# Designing a nanobody against a Bermanella Hpt domain protein

Target, an Hpt domain protein from Bermanella: MSSIDQHQMSELKEIMEDDFQDLIDTYLRDTERKLSDIQQALDAGDSQKVGELAHSLKGASANICALPLSELCATLERQGKSNDLQSSPQILQSIQTEYQSVKTALNQL

Starting nanobody, numbered sequentially along the chain: QVKLQQSGGGLVQPGGSLRLSCAASESFDGYIFMGWYRQAPGNQRELVATITSKGREKYADSVKGRFTISRDNAKNTVYLQMNNLEPGDTAVYYCNLFAFSPDDGFEDYWGQGTQVTVSS

In silico complex, binder last:
């Protein structure tokens, strides 16, 4: 399964023209900030904040055509909403691994 | 949560005109583009026209010279003026809003769809 939907991303690139790289750079910076915030919320045991941040990252990732990353974020969102963070460190590690794949794919566009 | 409300559309004869409207339920300071896609039965959804927040317009080759996209920022509304309609323009037309916010990241919203039918 591709980390990025190439057809949808090709349409996005055509629409954005010269602004495409700025869009990608903004997404990468925003996502790295959110991953740090999720780690901090997880360390604090703040399940509500974990859920809120995961929801935000789920939507952001779906919008840039990164469906596998978005699905992992949905799992973390459910864990936060259920106040059950036992598996959340492992899910966050999977999210960080998938994000690196997404980052690599976005930088090759 | 933003909602996109579409209006316009309907049945028209070849050579006729229609104007589609798509109103966002709230203003967006961080939108990237708004636009229109269409989907005919049995086909994939295809891009028709987009307009970026900086005013750049892009059109599918099949509609260049006949369709015009525009935006009224005060009303958070995008329009598609469709002139010289052909039977091949028959489809459900979907409004799209693509945005970024620092708090939520990217947002991708779609309207409910509006049927356009050009009689043969």
């Amino acid at each position: 399964m591709s980390s990025i939907d190439q057809h949808q991303m090709s349409e996005l690139k055509e629409i954005m023209e010269d602004d495409f790289q700025d869009l990608i750079d903004t997404y990468l910076r925003d996502t790295e900030r959110k991953l740090s915030d999720i780690q901090q919320a997880l360390d604090a045991g703040d399940s509500q904040k974990v859920g809120e941040l995961a929801h935000s990252l789920k939507g952001a990732s779906a919008n840039i055509c990164a469906l596998p990353l978005s699905e992992l974020c949905a799992t973390l969102e459910r864990q936060g909403k259920s106040n059950d963070l036992q598996s959340s460190p492992q899910i966050l590690q999977s999210i960080q691994t998938e994000y690196q794949s997404v980052k690599t794919a976005l930088n090759q566009l | 949560q933003v909602k996109l409300q579409q209006s316009g559309g309907g049945l028209v004869q070849p050579g006729g005109s229609l104007r589609l409207s798509c109103a966002a339920s709230e203003s967006f300071d961080g939108y990237i583009f708004m636009g229109w896609y269409r989907q005919a039965p049995g086909n994939q959804r295809e891009l028709v026209a987009t307009i970026t927040s900086k005013g750049r317009e892009k059109y599918a080759d099949s509609v260049k010279g006949r369709f015009t996209i525009s935006r009224d920022n005060a009303k958070n509304t995008v329009y598609l003026q469709m002139n010289n309609l052909e039977p091949g323009d028959t489809a459900v037309y979907y409004c799209n809003l693509f945005a970024f916010s620092p708090d939520d990241g990217f947002e991708d919203y779609w309207g409910q769809g509006t049927q356009v039918t050009v009689s043969s």

Every structure and outcome here is a computed prediction, with no experiment to confirm it.

## Trial 1: I32P

Is I32P, in the binder's CDR1, bad news for binding?

Prediction: No, the news is roughly neutral. I32 rests against the target's M16, whereas proline is shorter and constrains the backbone. The variant cannot be placed reliably on the target, so the tie is weak evidence that proline fits. The starting design remains the incumbent.

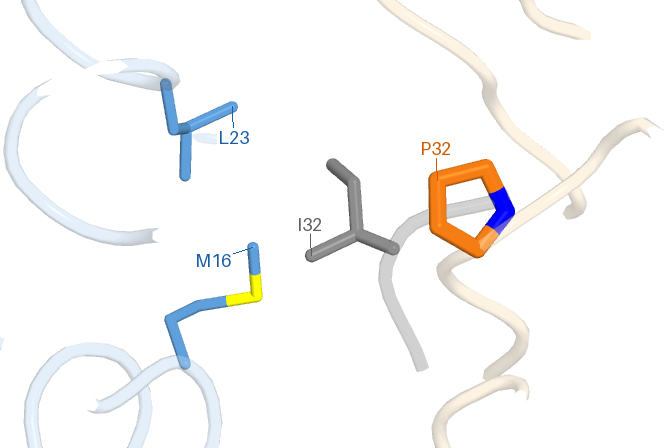
I32P near target M16 and L23, with the old side chain gray, the new one orange and target residues blue. The close-ups each come from a single predicted structure, whose polar contacts are dashed; the discussion ignores those that don't recur across predictions.

## Trial 2: K54N, F100L, D104Q

Do K54N in CDR2 and F100L and D104Q in CDR3 push affinity up or down?

Prediction: Down, and the incumbent stays. In the incumbent, K54 forms a salt bridge with target D19, F100 lies against target T26 and D30, and D104 has a backbone hydrogen bond with target K34. Losing the lysine's charge or the aromatic ring could hurt, but the variant's placement is uncertain and no mutation can be singled out.

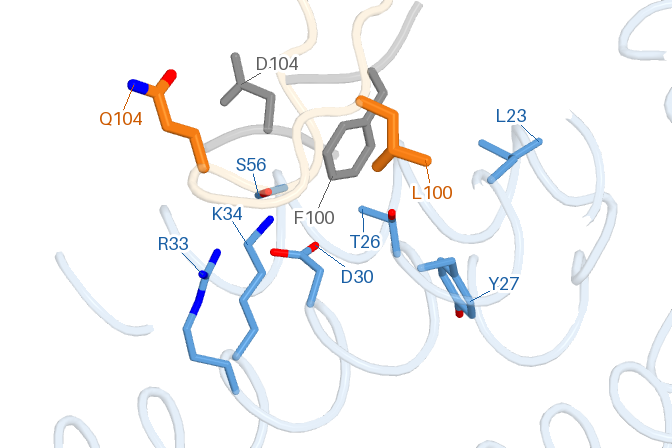
F100L and D104Q, with target residues including T26, D30 and K34.

## Trial 3: F33I

Does F33I, in CDR1, sacrifice binding strength?

Prediction: No, strength is about the same, and the incumbent stays. F33 covers the target's hydrophobic L12, I15 and M16, of which isoleucine keeps only M16. The binder shifts, bringing its Y31 onto target D19, F98 onto L23 and F100 onto M16, while I32 leaves M16 and F100 leaves D30. The new contacts may offset those lost.

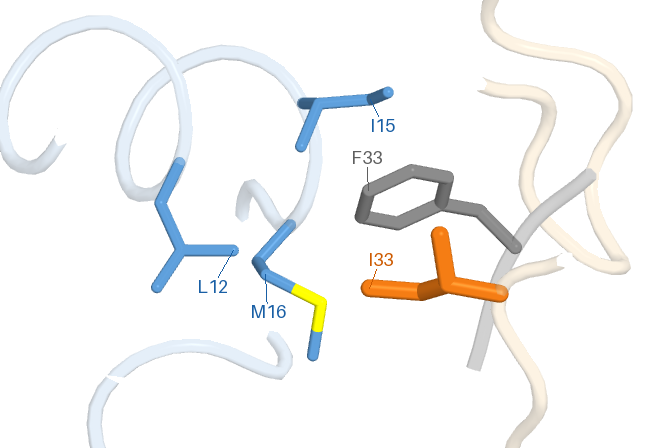
F33I beside target L12, I15 and M16.

## Trial 4: F98V, E107Q

Are F98V and E107Q, both in CDR3, bad news for binding?

Prediction: Yes, binding suffers, and neither is kept. F98 sits against target N63, while E107 has no stable contact. Trading a broad ring for a short valine is the likelier cause, though the pair is tested together and yields no trustworthy pose.

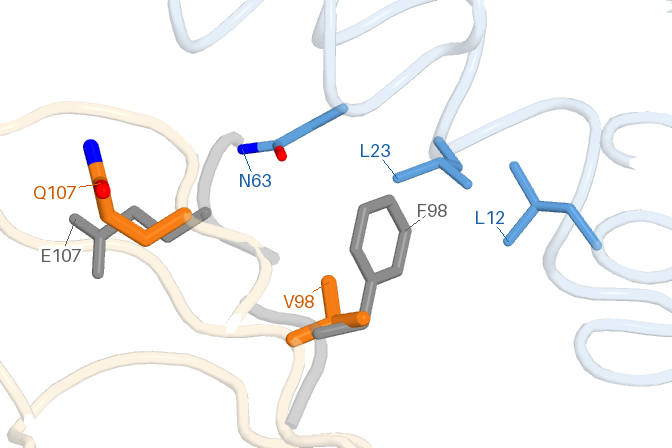
F98V and E107Q overlaid on the earlier pose, with target L12, L23 and N63.

## Trial 5: F98L, F100L, G105Y

Which way do the CDR3 mutations F98L, F100L and G105Y move affinity?

Prediction: Down, so the incumbent holds. The rings that meet target N63, T26 and D30 both become leucines. G105, which only grazes target D30 and K34, gains a bulky side chain. Lost packing or a crowded loop could be responsible, but the modelled arrangement is too uncertain to say.

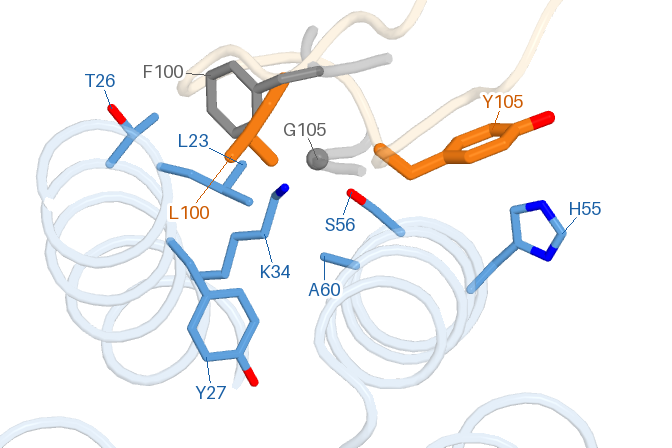
G105Y and F100L, with target residues including T26, Y27 and K34.

## Trial 6: P102Y

Does P102Y, in CDR3, cost binding strength?

Prediction: No, strength is roughly preserved, and the incumbent stays. P102 has a backbone hydrogen bond with target R33, whereas tyrosine merely brushes target K34 and S56. Elsewhere, binder T52 gains a hydrogen bond to target D19, K54 a salt bridge to D22, and K58 contact with E17, while F100 leaves T26. The contacts are rearranged with no clear net benefit.

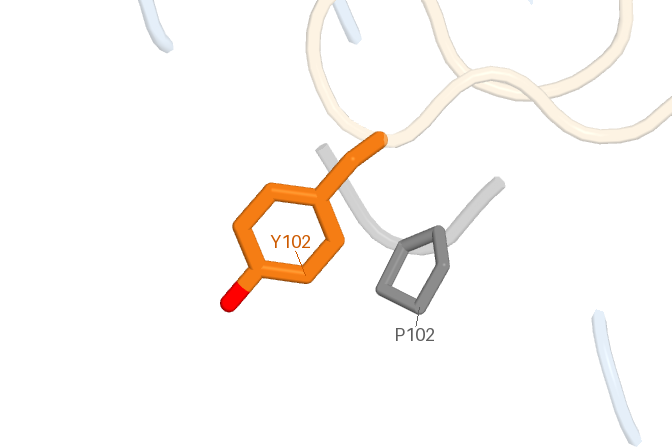
P102Y, with the old binder overlaid on the new pose and no target residue close enough to draw.

## Trial 7: F33Q

Is F33Q, in CDR1, bad news for binding?

Prediction: Yes, binding weakens, and the mutation is dropped. The variant has no dependable pose, but a polar amide is a poor match for target L12, I15 and M16, where the ring sits. Since isoleucine is tolerated here, the position probably needs nonpolar surface more than it needs phenylalanine itself.

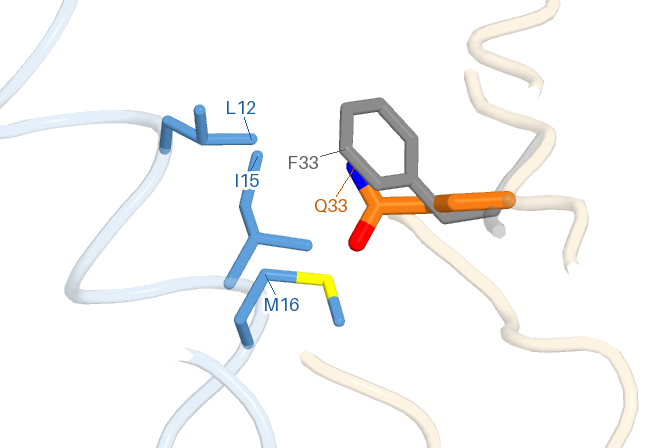
F33Q overlaid on the earlier pose, with target L12, I15 and M16.

## Trial 8: K58Y, E107Q

Do K58Y in CDR2 and E107Q in CDR3 send affinity up or down?

Prediction: Up, by a wide margin, and this pair becomes the incumbent. K58 only skims target E14 and I15, while Y58 settles against both and reaches E11. A flat ring can cover isoleucine and the carbon stems of glutamates along this helix. Position 107 has no stable contact before or after, so the tyrosine probably drives the gain, although it is not tested alone.

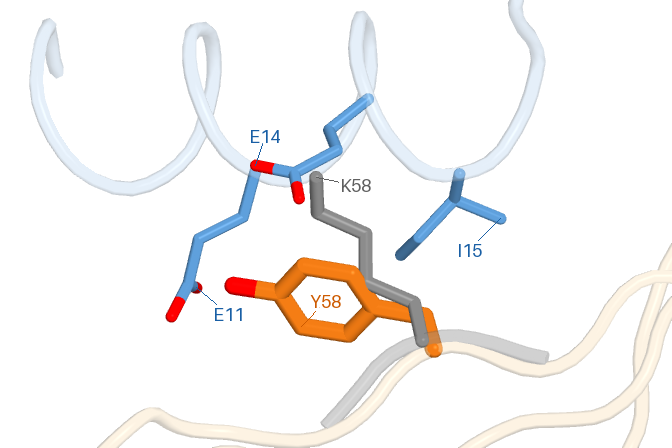
K58Y with target E11, E14 and I15, the old binder overlaid on the new pose.

## Trial 9: F33V, R56N, F100S

Do F33V, R56N and F100S, one in each CDR, sacrifice binding strength?

Prediction: Yes, a great deal, and none is kept. In the incumbent, F33 touches target M16, R56 lies along target E17 in a salt bridge, and F100 covers target T26 and D30. Removing both rings and a charge plausibly weakens the whole interface. No convincing pose emerges, and the losses cannot be separated.

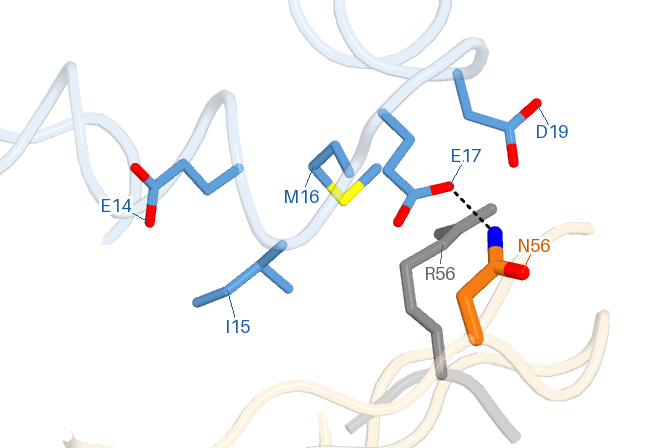
R56N, with target residues including M16, E17 and D19.

## Trial 10: F106L

Is F106L, in CDR3, bad news for binding?

Prediction: No, good news: binding improves, and this becomes the incumbent. Leucine gives up the ring's contact with target L23 but keeps T26, Y27, D30 and A60. The backbone hydrogen bond with target S56 persists, joined by others with D30 and K34. Binder Q107 also bonds to S56 and K54 leans on target D19, while F100 loses D30. A smaller hydrophobic side chain may let the loop seat more snugly against the helices.

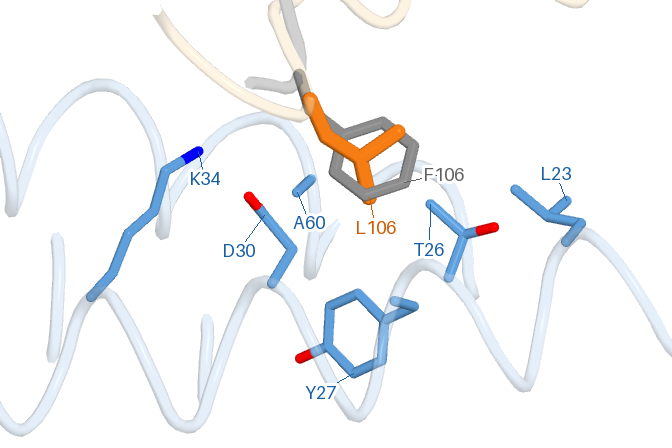
F106L among target L23, T26, Y27, D30, K34 and A60.

## Trial 11: N96S, D104G

Do N96S and D104G, both in CDR3, raise or lower affinity?

Prediction: They lower it sharply, and the incumbent stays. N96 has only a glancing contact with target N63, and D104 has a backbone hydrogen bond with target K34. Such modest contacts hardly explain the drop. Glycine might loosen the loop, or N96 might support its shape, but the variant offers no reliable structure to check.

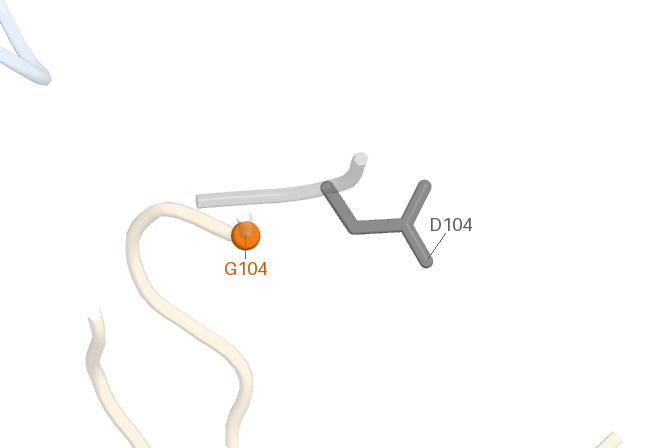
D104G overlaid on the earlier pose, with no target residue close enough to draw.

## Trial 12: D104Y

Does D104Y, in CDR3, give up binding strength?

Prediction: No, strength holds about level, and the incumbent remains. The backbone hydrogen bond with target K34 gives way to light contact with K34 and S56. Meanwhile, binder R56 gains a salt bridge to target D19 and a hydrogen bond to the backbone of M16. The aspartate side chain appears dispensable.

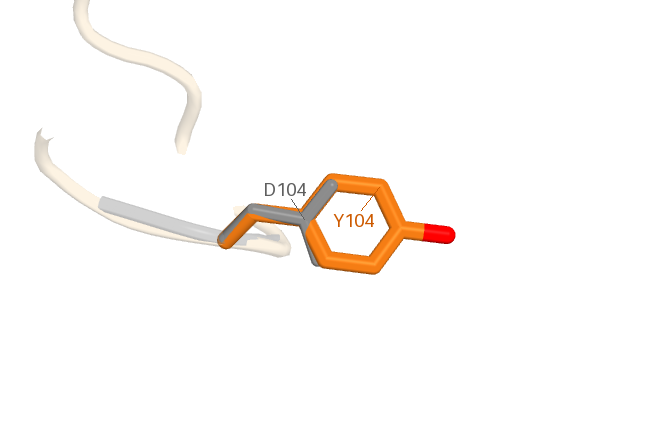
D104Y, with no target residue near enough to be shown.

## Trial 13: L106N

Is L106N, in CDR3, bad news for binding?

Prediction: Yes, binding suffers badly, and leucine stays. Asparagine is close to leucine in size, but it brings a polar amide to the site formed by target T26, Y27, D30 and A60, and the pose becomes uncertain. Both phenylalanine and leucine sit well here, which suggests that the site needs hydrophobic character.

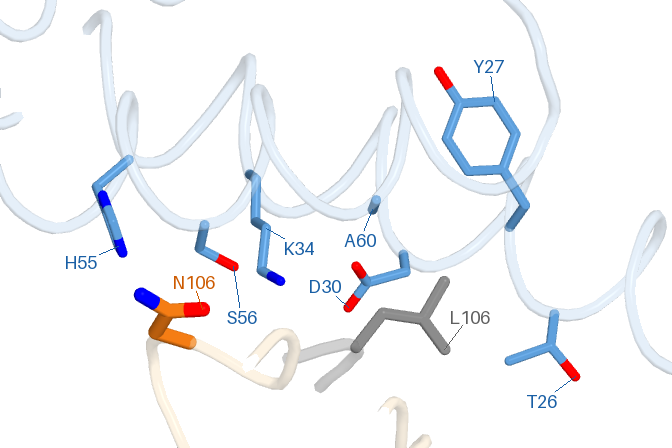
L106N overlaid on the earlier pose, with target residues including T26, Y27, D30 and A60.

## Trial 14: F98R, G105S

Do F98R and G105S, both in CDR3, push affinity up or down?

Prediction: Far down, and both are discarded. F98 now rests on target A60 and N63, an uncharged patch that offers arginine little reward. Serine could also restrict the loop where G105 passes target D30 and K34. Without a credible pose or separate tests, either may be responsible.

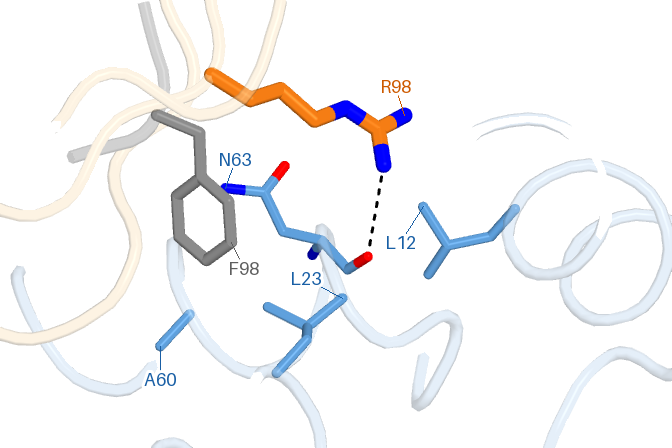
F98R with target L12, L23, A60 and N63.

## Trial 15: T50V, D104Y

Do T50V in CDR2 and D104Y in CDR3 sacrifice binding strength?

Prediction: No, strength is much the same, and the incumbent stays. Valine replaces threonine's hydroxyl with a methyl group, turning a faint contact with target I15 into real packing. Y104 keeps the backbone hydrogen bond with target K34, and binder F98 picks up target L23. The added contacts bring no evident gain.

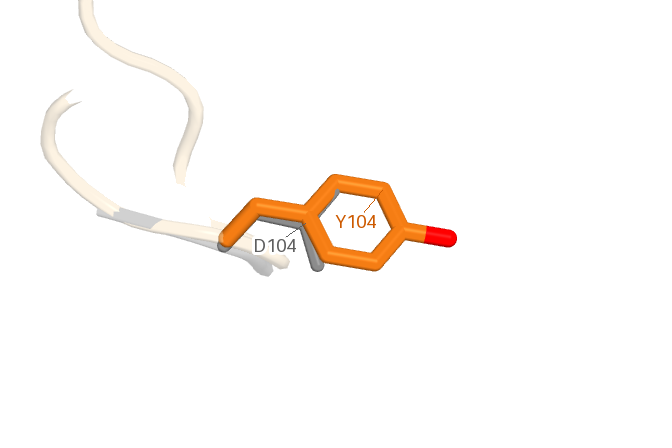
D104Y, with no target residue within drawing distance.

## Trial 16: Y58K, F100W, L106F

Are Y58K in CDR2 and F100W and L106F in CDR3 bad news for binding?

Prediction: Yes, very bad news, and the incumbent holds. Y58K removes the ring from target E14 and I15, L106F reverses an earlier gain, and F100W puts a larger ring by target T26. No secure pose results. The reversions could account for the loss, so this says little about tryptophan.

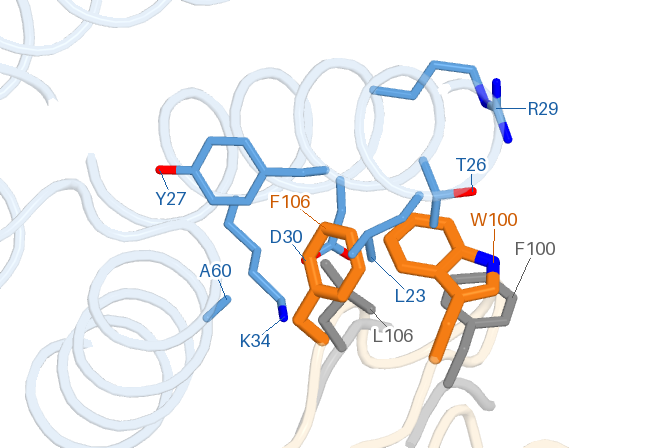
L106F and F100W overlaid on the earlier pose, with target residues including T26, Y27, D30 and A60.

## Trial 17: F28T, F33Y, T50V

Do F28T and F33Y in CDR1 and T50V in CDR2 move affinity up or down?

Prediction: Up, and all three enter the incumbent. Y33 keeps the ring on target M16 and adds a hydrogen bond to target N63, presumably through its hydroxyl. V50 again presses against target I15, while position 28 has no stable contact either way. Since T50V brings no gain alongside D104Y, Y33 is an attractive explanation, but none of the three is isolated.

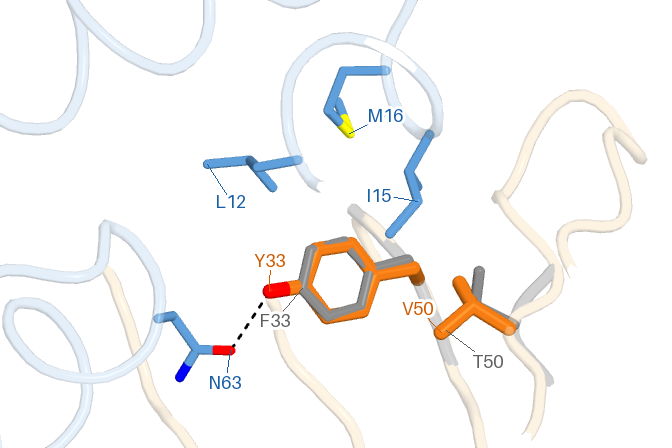
F33Y and T50V with target L12, I15, M16 and N63.

## Trial 18: F98I

Does F98I, in CDR3, sacrifice binding strength?

Prediction: Yes, heavily, and F98 stays. Isoleucine is still hydrophobic, yet the variant no longer settles into a clear pose. A side chain branched near the backbone probably cannot reproduce the ring's reach across target A60 and N63. This fits the losses in the combinations carrying valine, leucine or arginine here.

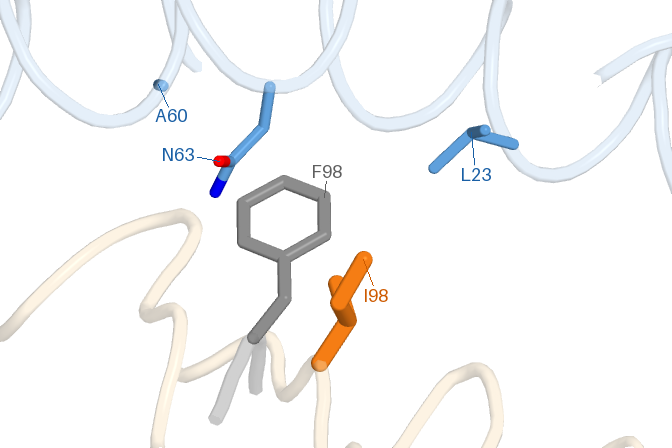
F98I beside target L23, A60 and N63.

## What this target wants from a binder

The best design comes from trial 17 and carries F28T, F33Y, T50V, K58Y, F106L and E107Q. It has a confidently modelled interface and is predicted to bind far better than the starting nanobody.

Final sequence: QVKLQQSGGGLVQPGGSLRLSCAASESTDGYIYMGWYRQAPGNQRELVAVITSKGREYYADSVKGRFTISRDNAKNTVYLQMNNLEPGDTAVYYCNLFAFSPDDGLQDYWGQGTQVTVSS

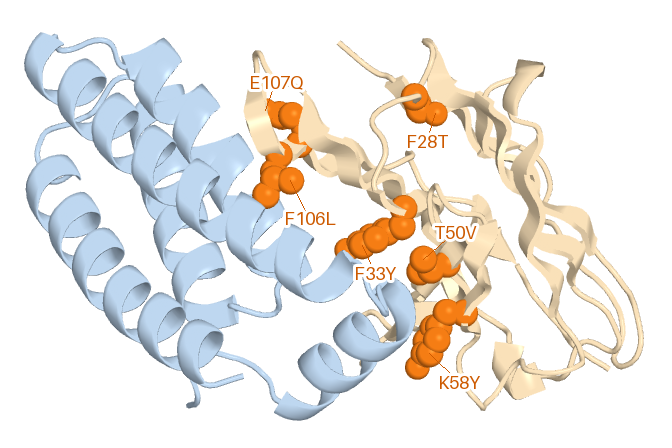
The whole final complex, with the target pale blue, the binder pale orange and side chains that differ from the start as orange spheres.

The predictions favor nonpolar cover for the target's E11 to M16 helix. Binder Y58 lies across E11, E14 and I15, V50 meets I15, and I32 and Y33 share M16. Tyrosine suits positions 58 and 33, where it also hydrogen bonds to target E11 and N63 respectively. Nearby, the positive K54 and R56 pair with target D19 and E17, although neither is tested alone.

In CDR3, the predictions favor phenylalanine at 98, against target A60 and N63, and leucine at 106, against target T26, Y27, D30 and A60. Backbone hydrogen bonds with target D30, K34 and S56 accompany this packing, as do bonds from binder Q107 to S56 and D108 to N63. F100, on target T26, is worth keeping, though it is only ever replaced in combinations. Positions 102 and 104 accept tyrosine without benefit.

The changes the predictions most clearly disfavor are polar amides in place of the hydrophobic side chains at 33 and 106, and loss of the ring at 98.